Designing a nanobody against an EthD domain-containing protein

A glutamine projects from a helix of the target, an EthD domain-containing protein from Pseudomonadota, and the starting nanobody surrounds it with side chains from its three binding loops (CDR1, CDR2 and CDR3) and its framework. All structures and binding effects described here are computed predictions, with no experimental measurement behind them.

The target sequence is: MLAFCAYYEGQVKGSEAEFDAYIQEVHLPLVAKYPKLQQLRFLKGMTREGLPPKFYLTFELFFKDWDDFEVAKISAERQLAVEDALKLEAMFDGKIHHVVYEMQDIPVAE

The starting nanobody is: QVQLQESGGGLVQAGGSLRLSCTTSGLTDDVDTASWFRQAPGEEREFVGAILWENDLTDYADSVKGRFTISRDNAKNTFYLQMNSLKTEDTAVYYCAAWAEDDDDGEGVEWYWGQGTQVTVSS

Backbone model:
């Protein structure tokens, strides 16, 4: 299982409500159309003990393997979503990090 | 500094063929995807096809699949759109594009666009 993750480090230039709505209602629905995508997760950073989160938000794309990830990477759906990401970048003052993880589930105690 | 320039557009009869070229400069290994888009007057820009920079895998819009082919010549810093079996609905301005992740600590995605070349398919 692979996880492709985007980490938004920084702050929204204008309204957080408008940015959050745009990413969830416009941008991520485009990403959700990626071929071979098994799961799409959105994580909103939370204040903890009075400290702001390191990342404003994160989203995670899950694929079965590298072959499925490569199919998604070349797809028309991804090209259109990457083009739409320019609008997110225009609304965001900061850095966007991308990481691909090899993922393994660790059983938890009952 | 990244620059993209299309060439090879023109007038062609339906059923004919045309090859577009996109000459590139300044593209690096950080480029993820190079692609072709097109736009007819009064219409939204349409994805045509793309090539992954790392391994030359390609994919195409359904409307052109089987008729159009993207290829790359690294020695000439050029990628191509071979258009066969052209139809009048293929008439548009064709744009080449590329995008890269900026690995200078997460600047996100950078898109580079050519200026466009006109393709006109006559009946």

Numbering runs sequentially along each chain and follows no antibody scheme. The glutamine is target Gln79. On one side of it, CDR2 meets target Glu70, Lys73 and Ile74. On the other, CDR3 covers target Val82 and Leu86 and reaches the strand bearing Lys95, Ile96 and His98. Every swap is made in the binder, and each trial is compared with the reference, the best design up to that point.

Trial 1 makes two CDR3 swaps, E101N and D105R. Glu101 rests against target His98 and hydrogen-bonds to it, while Asp105 forms a salt bridge with target Lys95. The ranking is essentially unchanged, and the reference stays. Asn101 only grazes His98 and Arg105 finds no lasting partner, which suggests that the original contacts contribute little or that the swaps offset each other.

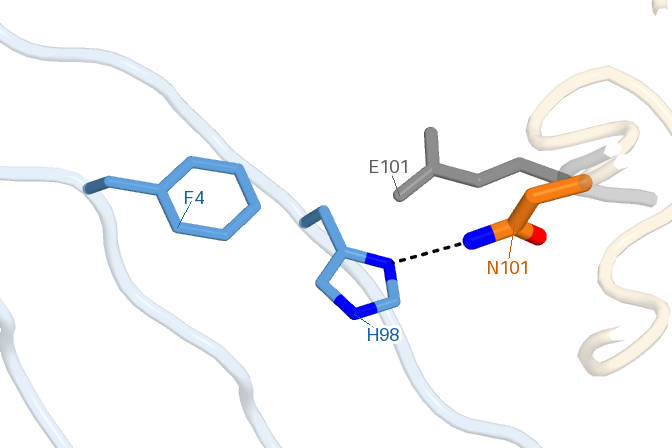
E101N near target Phe4 and His98, with the old side chain in gray, the new one in orange and target residues in blue. Only one of the repeated predictions is pictured each time, with dashes for its possible hydrogen bonds; only those that persist from model to model count as bonds in the text.

Trial 2 combines L52D in CDR2 with E107L in CDR3. Leu52 lies against target Lys73 and Ile74, and Glu107 brushes target Glu89 and Ile96. The pair ranks higher and becomes the reference. Asp52 keeps the leucine's contacts and adds a salt bridge to Lys73, although it sits near the like-charged target Glu70. Leu107 makes only light contact. Elsewhere, binder Thr33 gains a hydrogen bond to target Gln79, and binder Glu54 is no longer close to Glu70. The new charge pairing is a plausible cause, but removing an acid near Glu89 could also help.

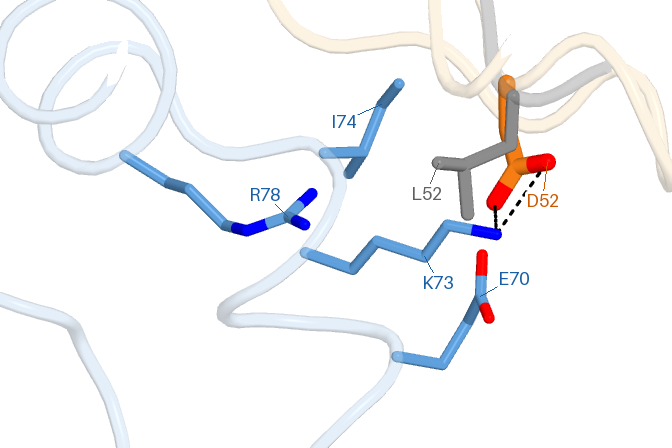
L52D with target Glu70, Lys73, Ile74 and Arg78.

Trial 3 tests I51V and D59Y in CDR2. Ile51 hardly reaches target Ile74, whereas Asp59 sits against Ile74 and Ser75. The calculation strongly disfavors the pair and yields no reliable complex. A tyrosine ring may be too large for this spot, though the valine could share the blame.

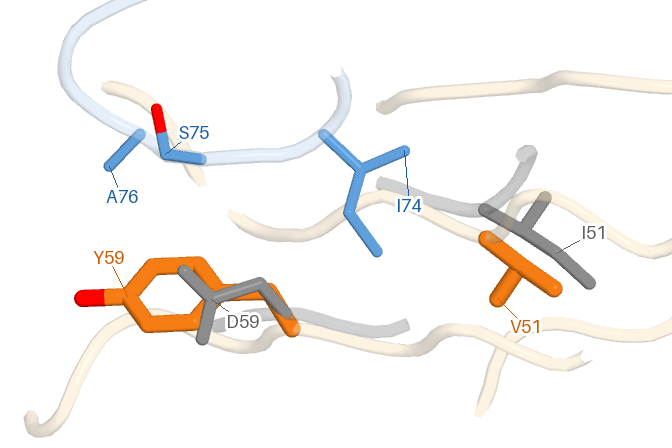
D59Y and I51V beside target Ile74, Ser75 and Ala76.

Trial 4 makes the single CDR1 swap D32E, lengthening an acid that forms a salt bridge with target Arg78. It ranks lower. Glu32 pairs with target Lys73 instead, while binder Asp52 loses its packing on that lysine and binder Trp99 its packing on Arg78. Binder Leu57 and Trp111 gain contacts, but apparently too little to compensate. Even with the charge conserved, one extra methylene can redirect a side chain toward a partner already in use.

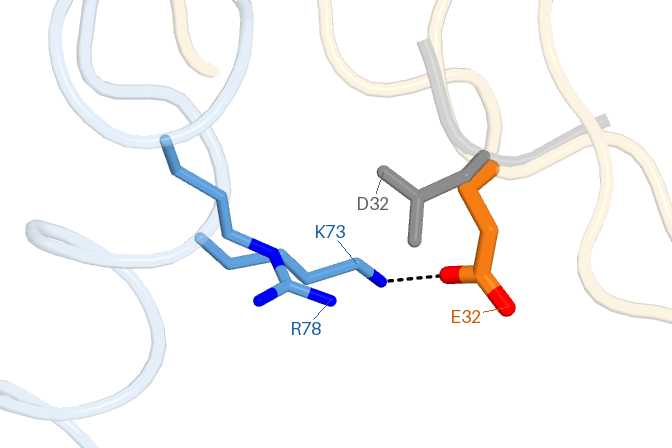
D32E with target Lys73 and Arg78.

Trial 5 pairs T58Y in CDR2 with L107P in CDR3. Both old residues are peripheral, Thr58 skimming target Ile74 and Leu107 skimming target Glu89, Gly94 and Ile96. This variant ranks far lower, and its placement on the target is uncertain. Such light contacts do not explain the drop, though proline's restricted backbone or tyrosine's bulk might distort a loop.

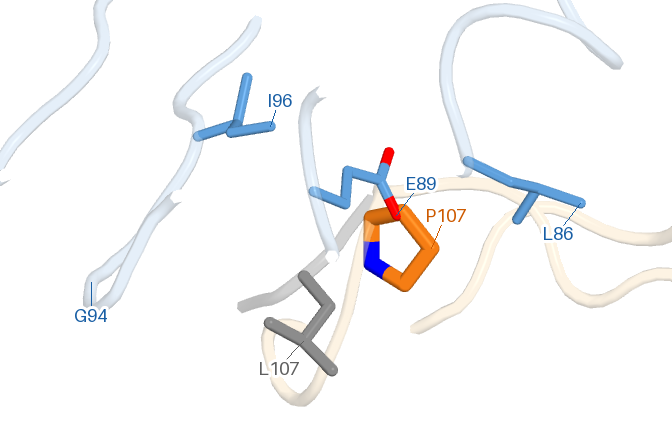
L107P near target Leu86, Glu89, Gly94 and Ile96.

Trial 6 brings T33V in CDR1 together with A50L in CDR2. Both old side chains touch target Gln79, and Thr33 also hydrogen-bonds to it. The result is heavily disfavored, with no dependable binding geometry. Valine removes a hydroxyl while leucine adds bulk near the center of the interface, and this trial alone cannot separate their effects.

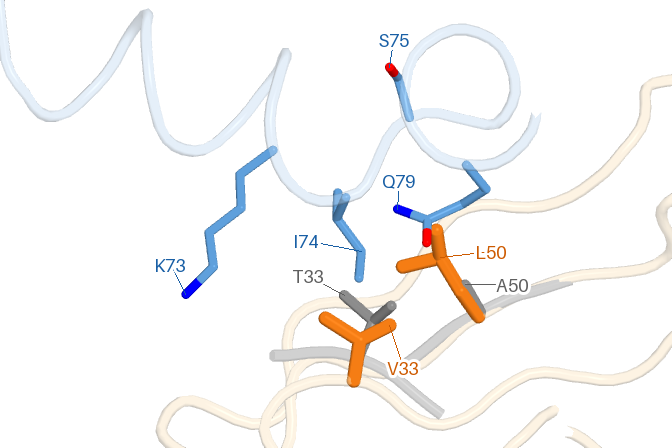
T33V and A50L with target Lys73, Ile74, Ser75 and Gln79.

Trial 7 tries D32Y and T58S, replacing the acid paired with target Arg78 and the threonine at the fringe of target Ile74. The design falls far below the reference and cannot be placed with confidence. Putting a large neutral ring near two basic target residues looks like the more disruptive change, but the serine is not tested separately.

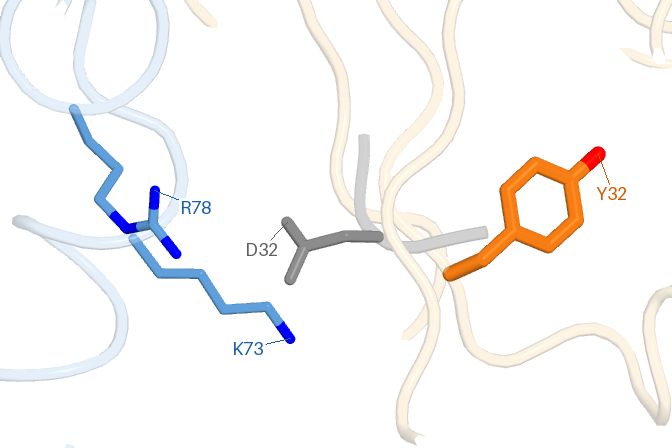
D32Y near target Lys73 and Arg78.

Trial 8 turns to CDR3 with G106L and V109F. The backbone of Gly106 hydrogen-bonds to that of target Ile96. Val109 nestles against target Val82 and Leu86, with its backbone bonded to target Glu89. The calculation ranks the pair much lower and settles on no trustworthy arrangement. Backbone bonds need a close approach, which either larger side chain could obstruct.

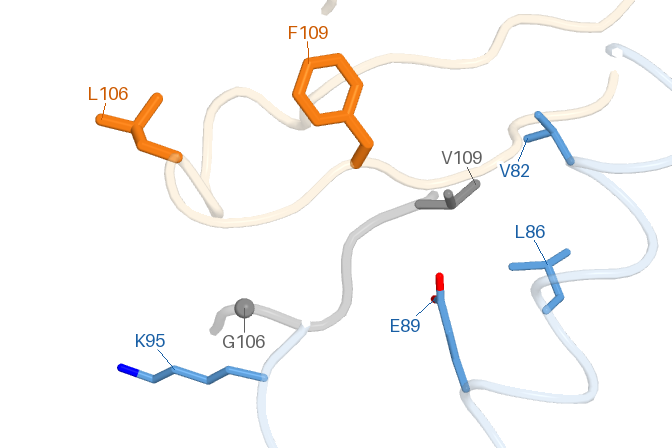
V109F and G106L with target Val82, Leu86, Glu89 and Lys95.

Trial 9 shrinks two side chains through T33S and V109G. Thr33 contacts target Gln79, and Val109 covers the hydrophobic pair Val82 and Leu86 on the target. This variant is strongly disfavored, leaving no credible complex to inspect. Serine keeps the hydroxyl, but both swaps remove branched carbon, so lost packing is a reasonable guess.

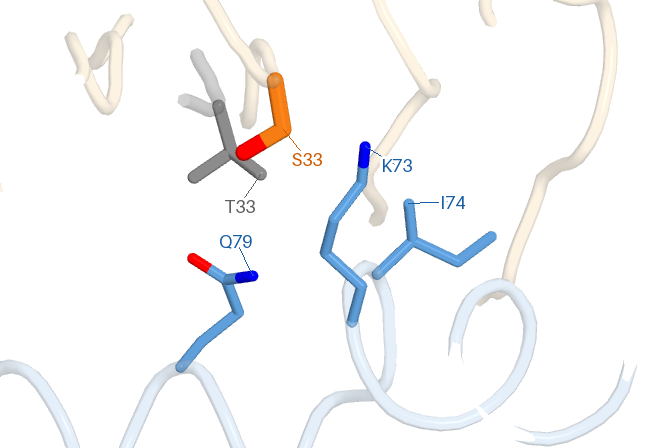
T33S beside target Lys73, Ile74 and Gln79.

Trial 10 makes A50I alone, at the alanine whose methyl group meets target Gln79. It ranks far lower, with no well-defined position on the target. Here one swap is responsible. Together with the leucine variant of trial 6, it suggests that position 50 has room only for a small side chain.

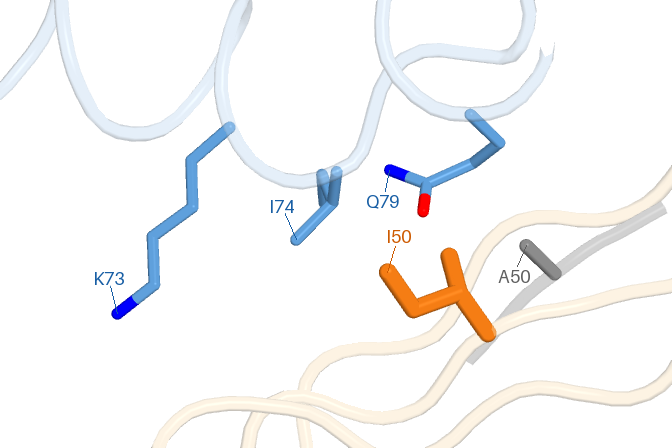
A50I with target Lys73, Ile74 and Gln79.

Trial 11 introduces two aromatic rings into CDR2, I51F and E54Y. Ile51 has just a glancing contact with target Ile74, as Glu54 does with target Lys73. The pair is disfavored by a wide margin, and the modelled complex is unreliable. The old contacts offer little explanation, although the rings might upset the loop's own shape.

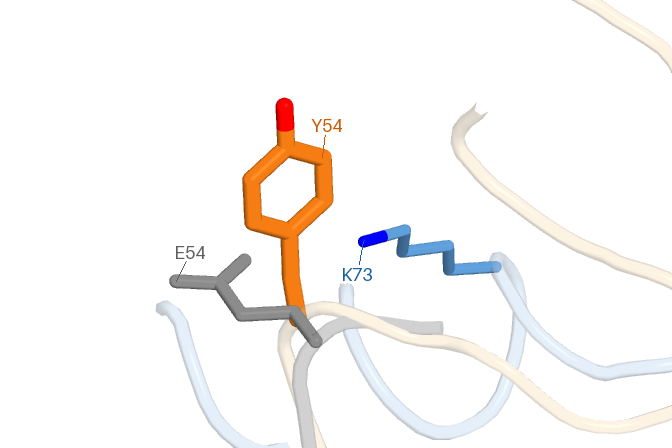
E54Y near target Lys73.

Trial 12 combines D52N with W111L. Asp52 holds the salt bridge to target Lys73, and Trp111 in CDR3 spreads across target Val82, Glu83 and Leu86. The ranking drops steeply, and no convincing complex emerges. Asparagine gives up the charge and leucine covers less surface than tryptophan, so either loss could account for it.

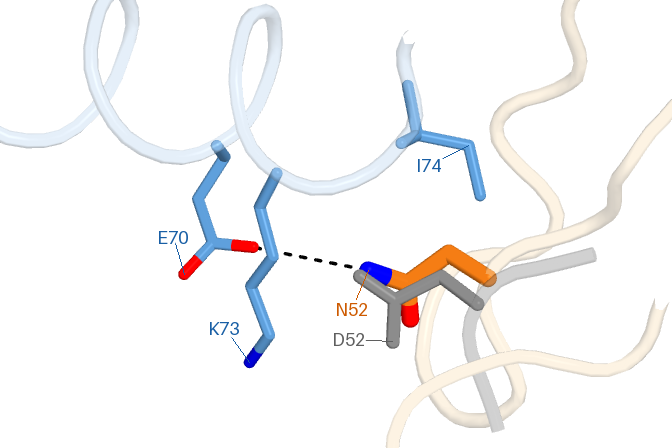
D52N with target Glu70, Lys73 and Ile74.

Trial 13 tests D59V and G106T. Asp59 lies on target Ile74 and Ser75, while Gly106 makes the backbone link to target Ile96. The variant ranks much lower, its docking left in doubt. Both new side chains branch right beside the backbone, which may be awkward where the chains come close. Each position has now appeared in two disfavored pairs, which is suggestive without isolating either.

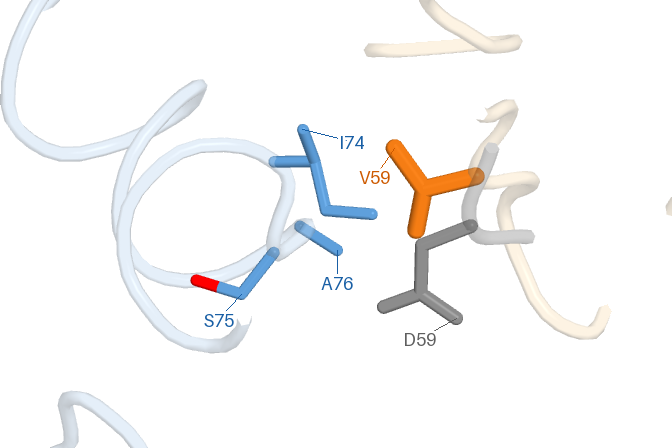
D59V beside target Ile74, Ser75 and Ala76.

Trial 14 shortens two CDR2 residues with N55S and L57A. Asn55 hydrogen-bonds to target Glu70, and Leu57 leans on the same glutamate. The calculation favors this pair, and both swaps pass into the reference. Ser55 keeps the hydrogen bond and Ala57 keeps the packing. Smaller residues may make the same contacts with less crowding, though the contacts themselves do not explain the gain or show which swap supplies it.

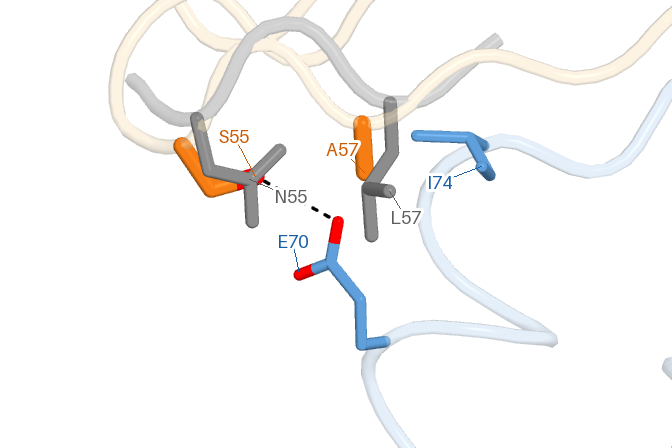
L57A and N55S with target Glu70 and Ile74.

Trial 15 makes W99Y and L107D in CDR3. Trp99 rests on target Arg78 and Val82 and hydrogen-bonds to Gln79, while Leu107 now lies against target Lys95. The pair ranks lower. Tyr99 retains the packing but not the hydrogen bond, and Asp107 scarcely meets Lys95 despite their opposite charges. Binder Val109 also loses its contacts with target Val82 and Glu89. New links from binder Asp32 to Lys73 and binder Ser35 to Gln79 seem not to make up for a loosened CDR3.

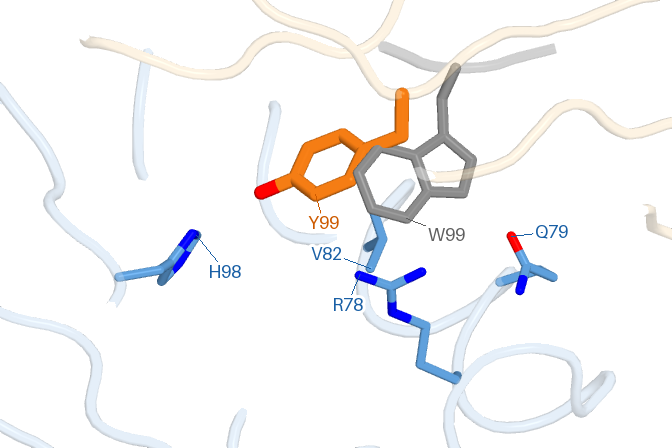
W99Y with target Arg78, Gln79, Val82 and His98.

Trial 16 tries I51M alone, at the CDR2 isoleucine that just reaches target Ile74. It ranks level with the reference, which is retained. Met51 touches Ile74 equally lightly, so this position appears to accept a flexible side chain of similar size without profiting from it.

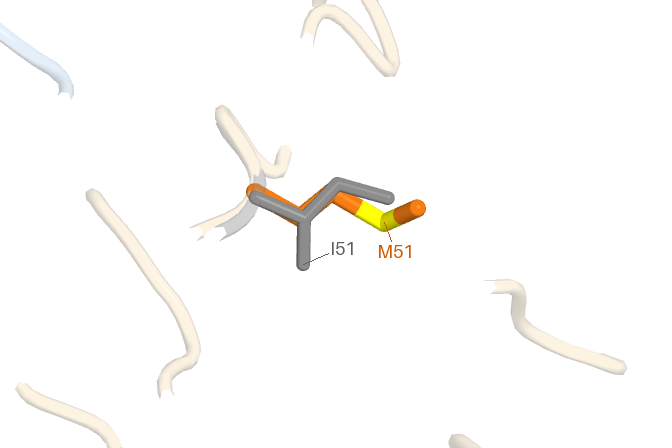
I51M, with no target residue near enough to be drawn.

Trial 17 makes G106P, at a glycine that in the current reference only brushes target Lys95 and Ile96. The calculation disfavors it. Pro106 has no persistent target contact, and the shifts of trial 15 recur: binder Val109 lets go of Val82 and Glu89 while Asp32 and Ser35 gain partners. As with leucine and threonine here, the likely problem is that the loop needs glycine's small size or flexibility.

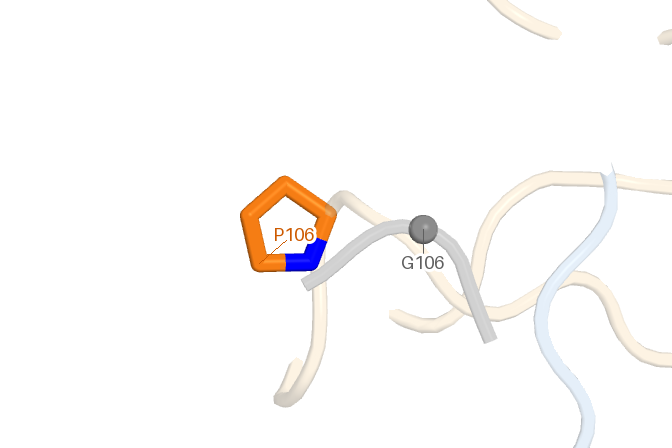
G106P, with no target residue within drawing distance.

Trial 18 combines D32N and A57E. Asp32 pairs with target Arg78, and Ala57 sits against target Glu70. The design ranks far lower. Asn32 has no salt bridge and merely grazes target Lys73, while Glu57 brings a negative charge next to Glu70. Lost attraction and added repulsion may both contribute.

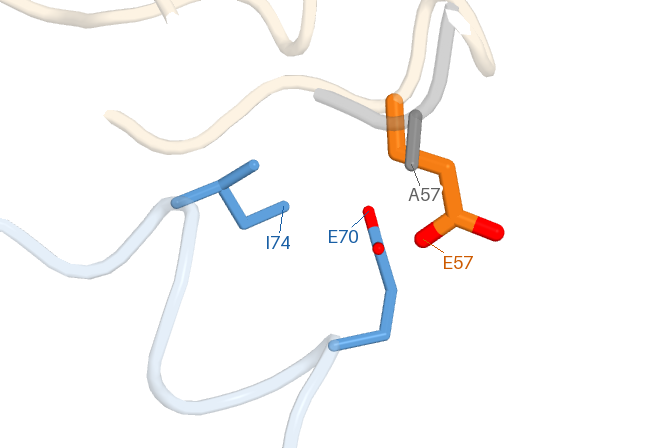
A57E with target Glu70 and Ile74.

Trial 19 makes T33V on its own, removing the hydroxyl from the threonine that touches and hydrogen-bonds to target Gln79. It ranks higher and becomes the reference. Val33 packs against target Lys73 instead. Binder Glu101 gains packing on target His98 and framework Trp113 gains a hydrogen bond to target Glu83, while binder Asp32 loses its salt bridge to Arg78. A branched nonpolar group may suit the lysine's carbon chain and let the binder settle differently. This points to A50L as the trouble in trial 6, although the reference has changed since then.

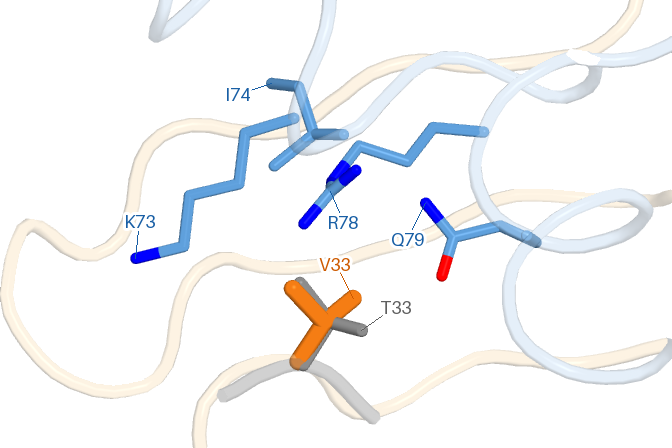
T33V with target Lys73, Ile74, Arg78 and Gln79.

This last reference is the best design overall. It carries T33V, L52D, N55S, L57A and E107L, ranks far above the starting nanobody and has a confidently predicted interface.

Its sequence is: QVQLQESGGGLVQAGGSLRLSCTTSGLTDDVDVASWFRQAPGEEREFVGAIDWESDATDYADSVKGRFTISRDNAKNTFYLQMNSLKTEDTAVYYCAAWAEDDDDGLGVEWYWGQGTQVTVSS

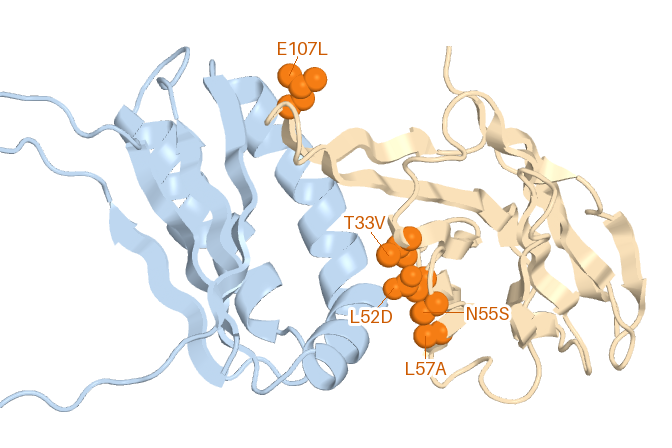
The final complex, with the target in pale blue, the binder in pale orange and side chains that differ from the start as orange spheres.

Around target Glu70, Lys73 and Ile74, the predictions favor compact binder side chains: valine at 33 and aspartate at 52 against the lysine, serine at 55 and alanine at 57 against the glutamate, and the original Ala50 and Asp59 against the isoleucine. Farther along, they favor keeping a broad aromatic and hydrophobic surface. Binder Phe47 and Trp99 meet target Gln79, Val109 and Trp111 cover target Val82, and Trp111 extends to Leu86. Binder Gly106 lets the backbone bond to target Ile96, while Glu101, now paired with target Arg78, appears more replaceable.

The predictions argue most directly against bulk at binder position 50, proline at 106 and a longer acid at 32, where aspartate remains the safest choice even without its salt bridge. Evidence from paired swaps also cautions against an acid at 57, new aromatic rings in CDR2, resizing Val109 and shrinking the tryptophans at 99 and 111.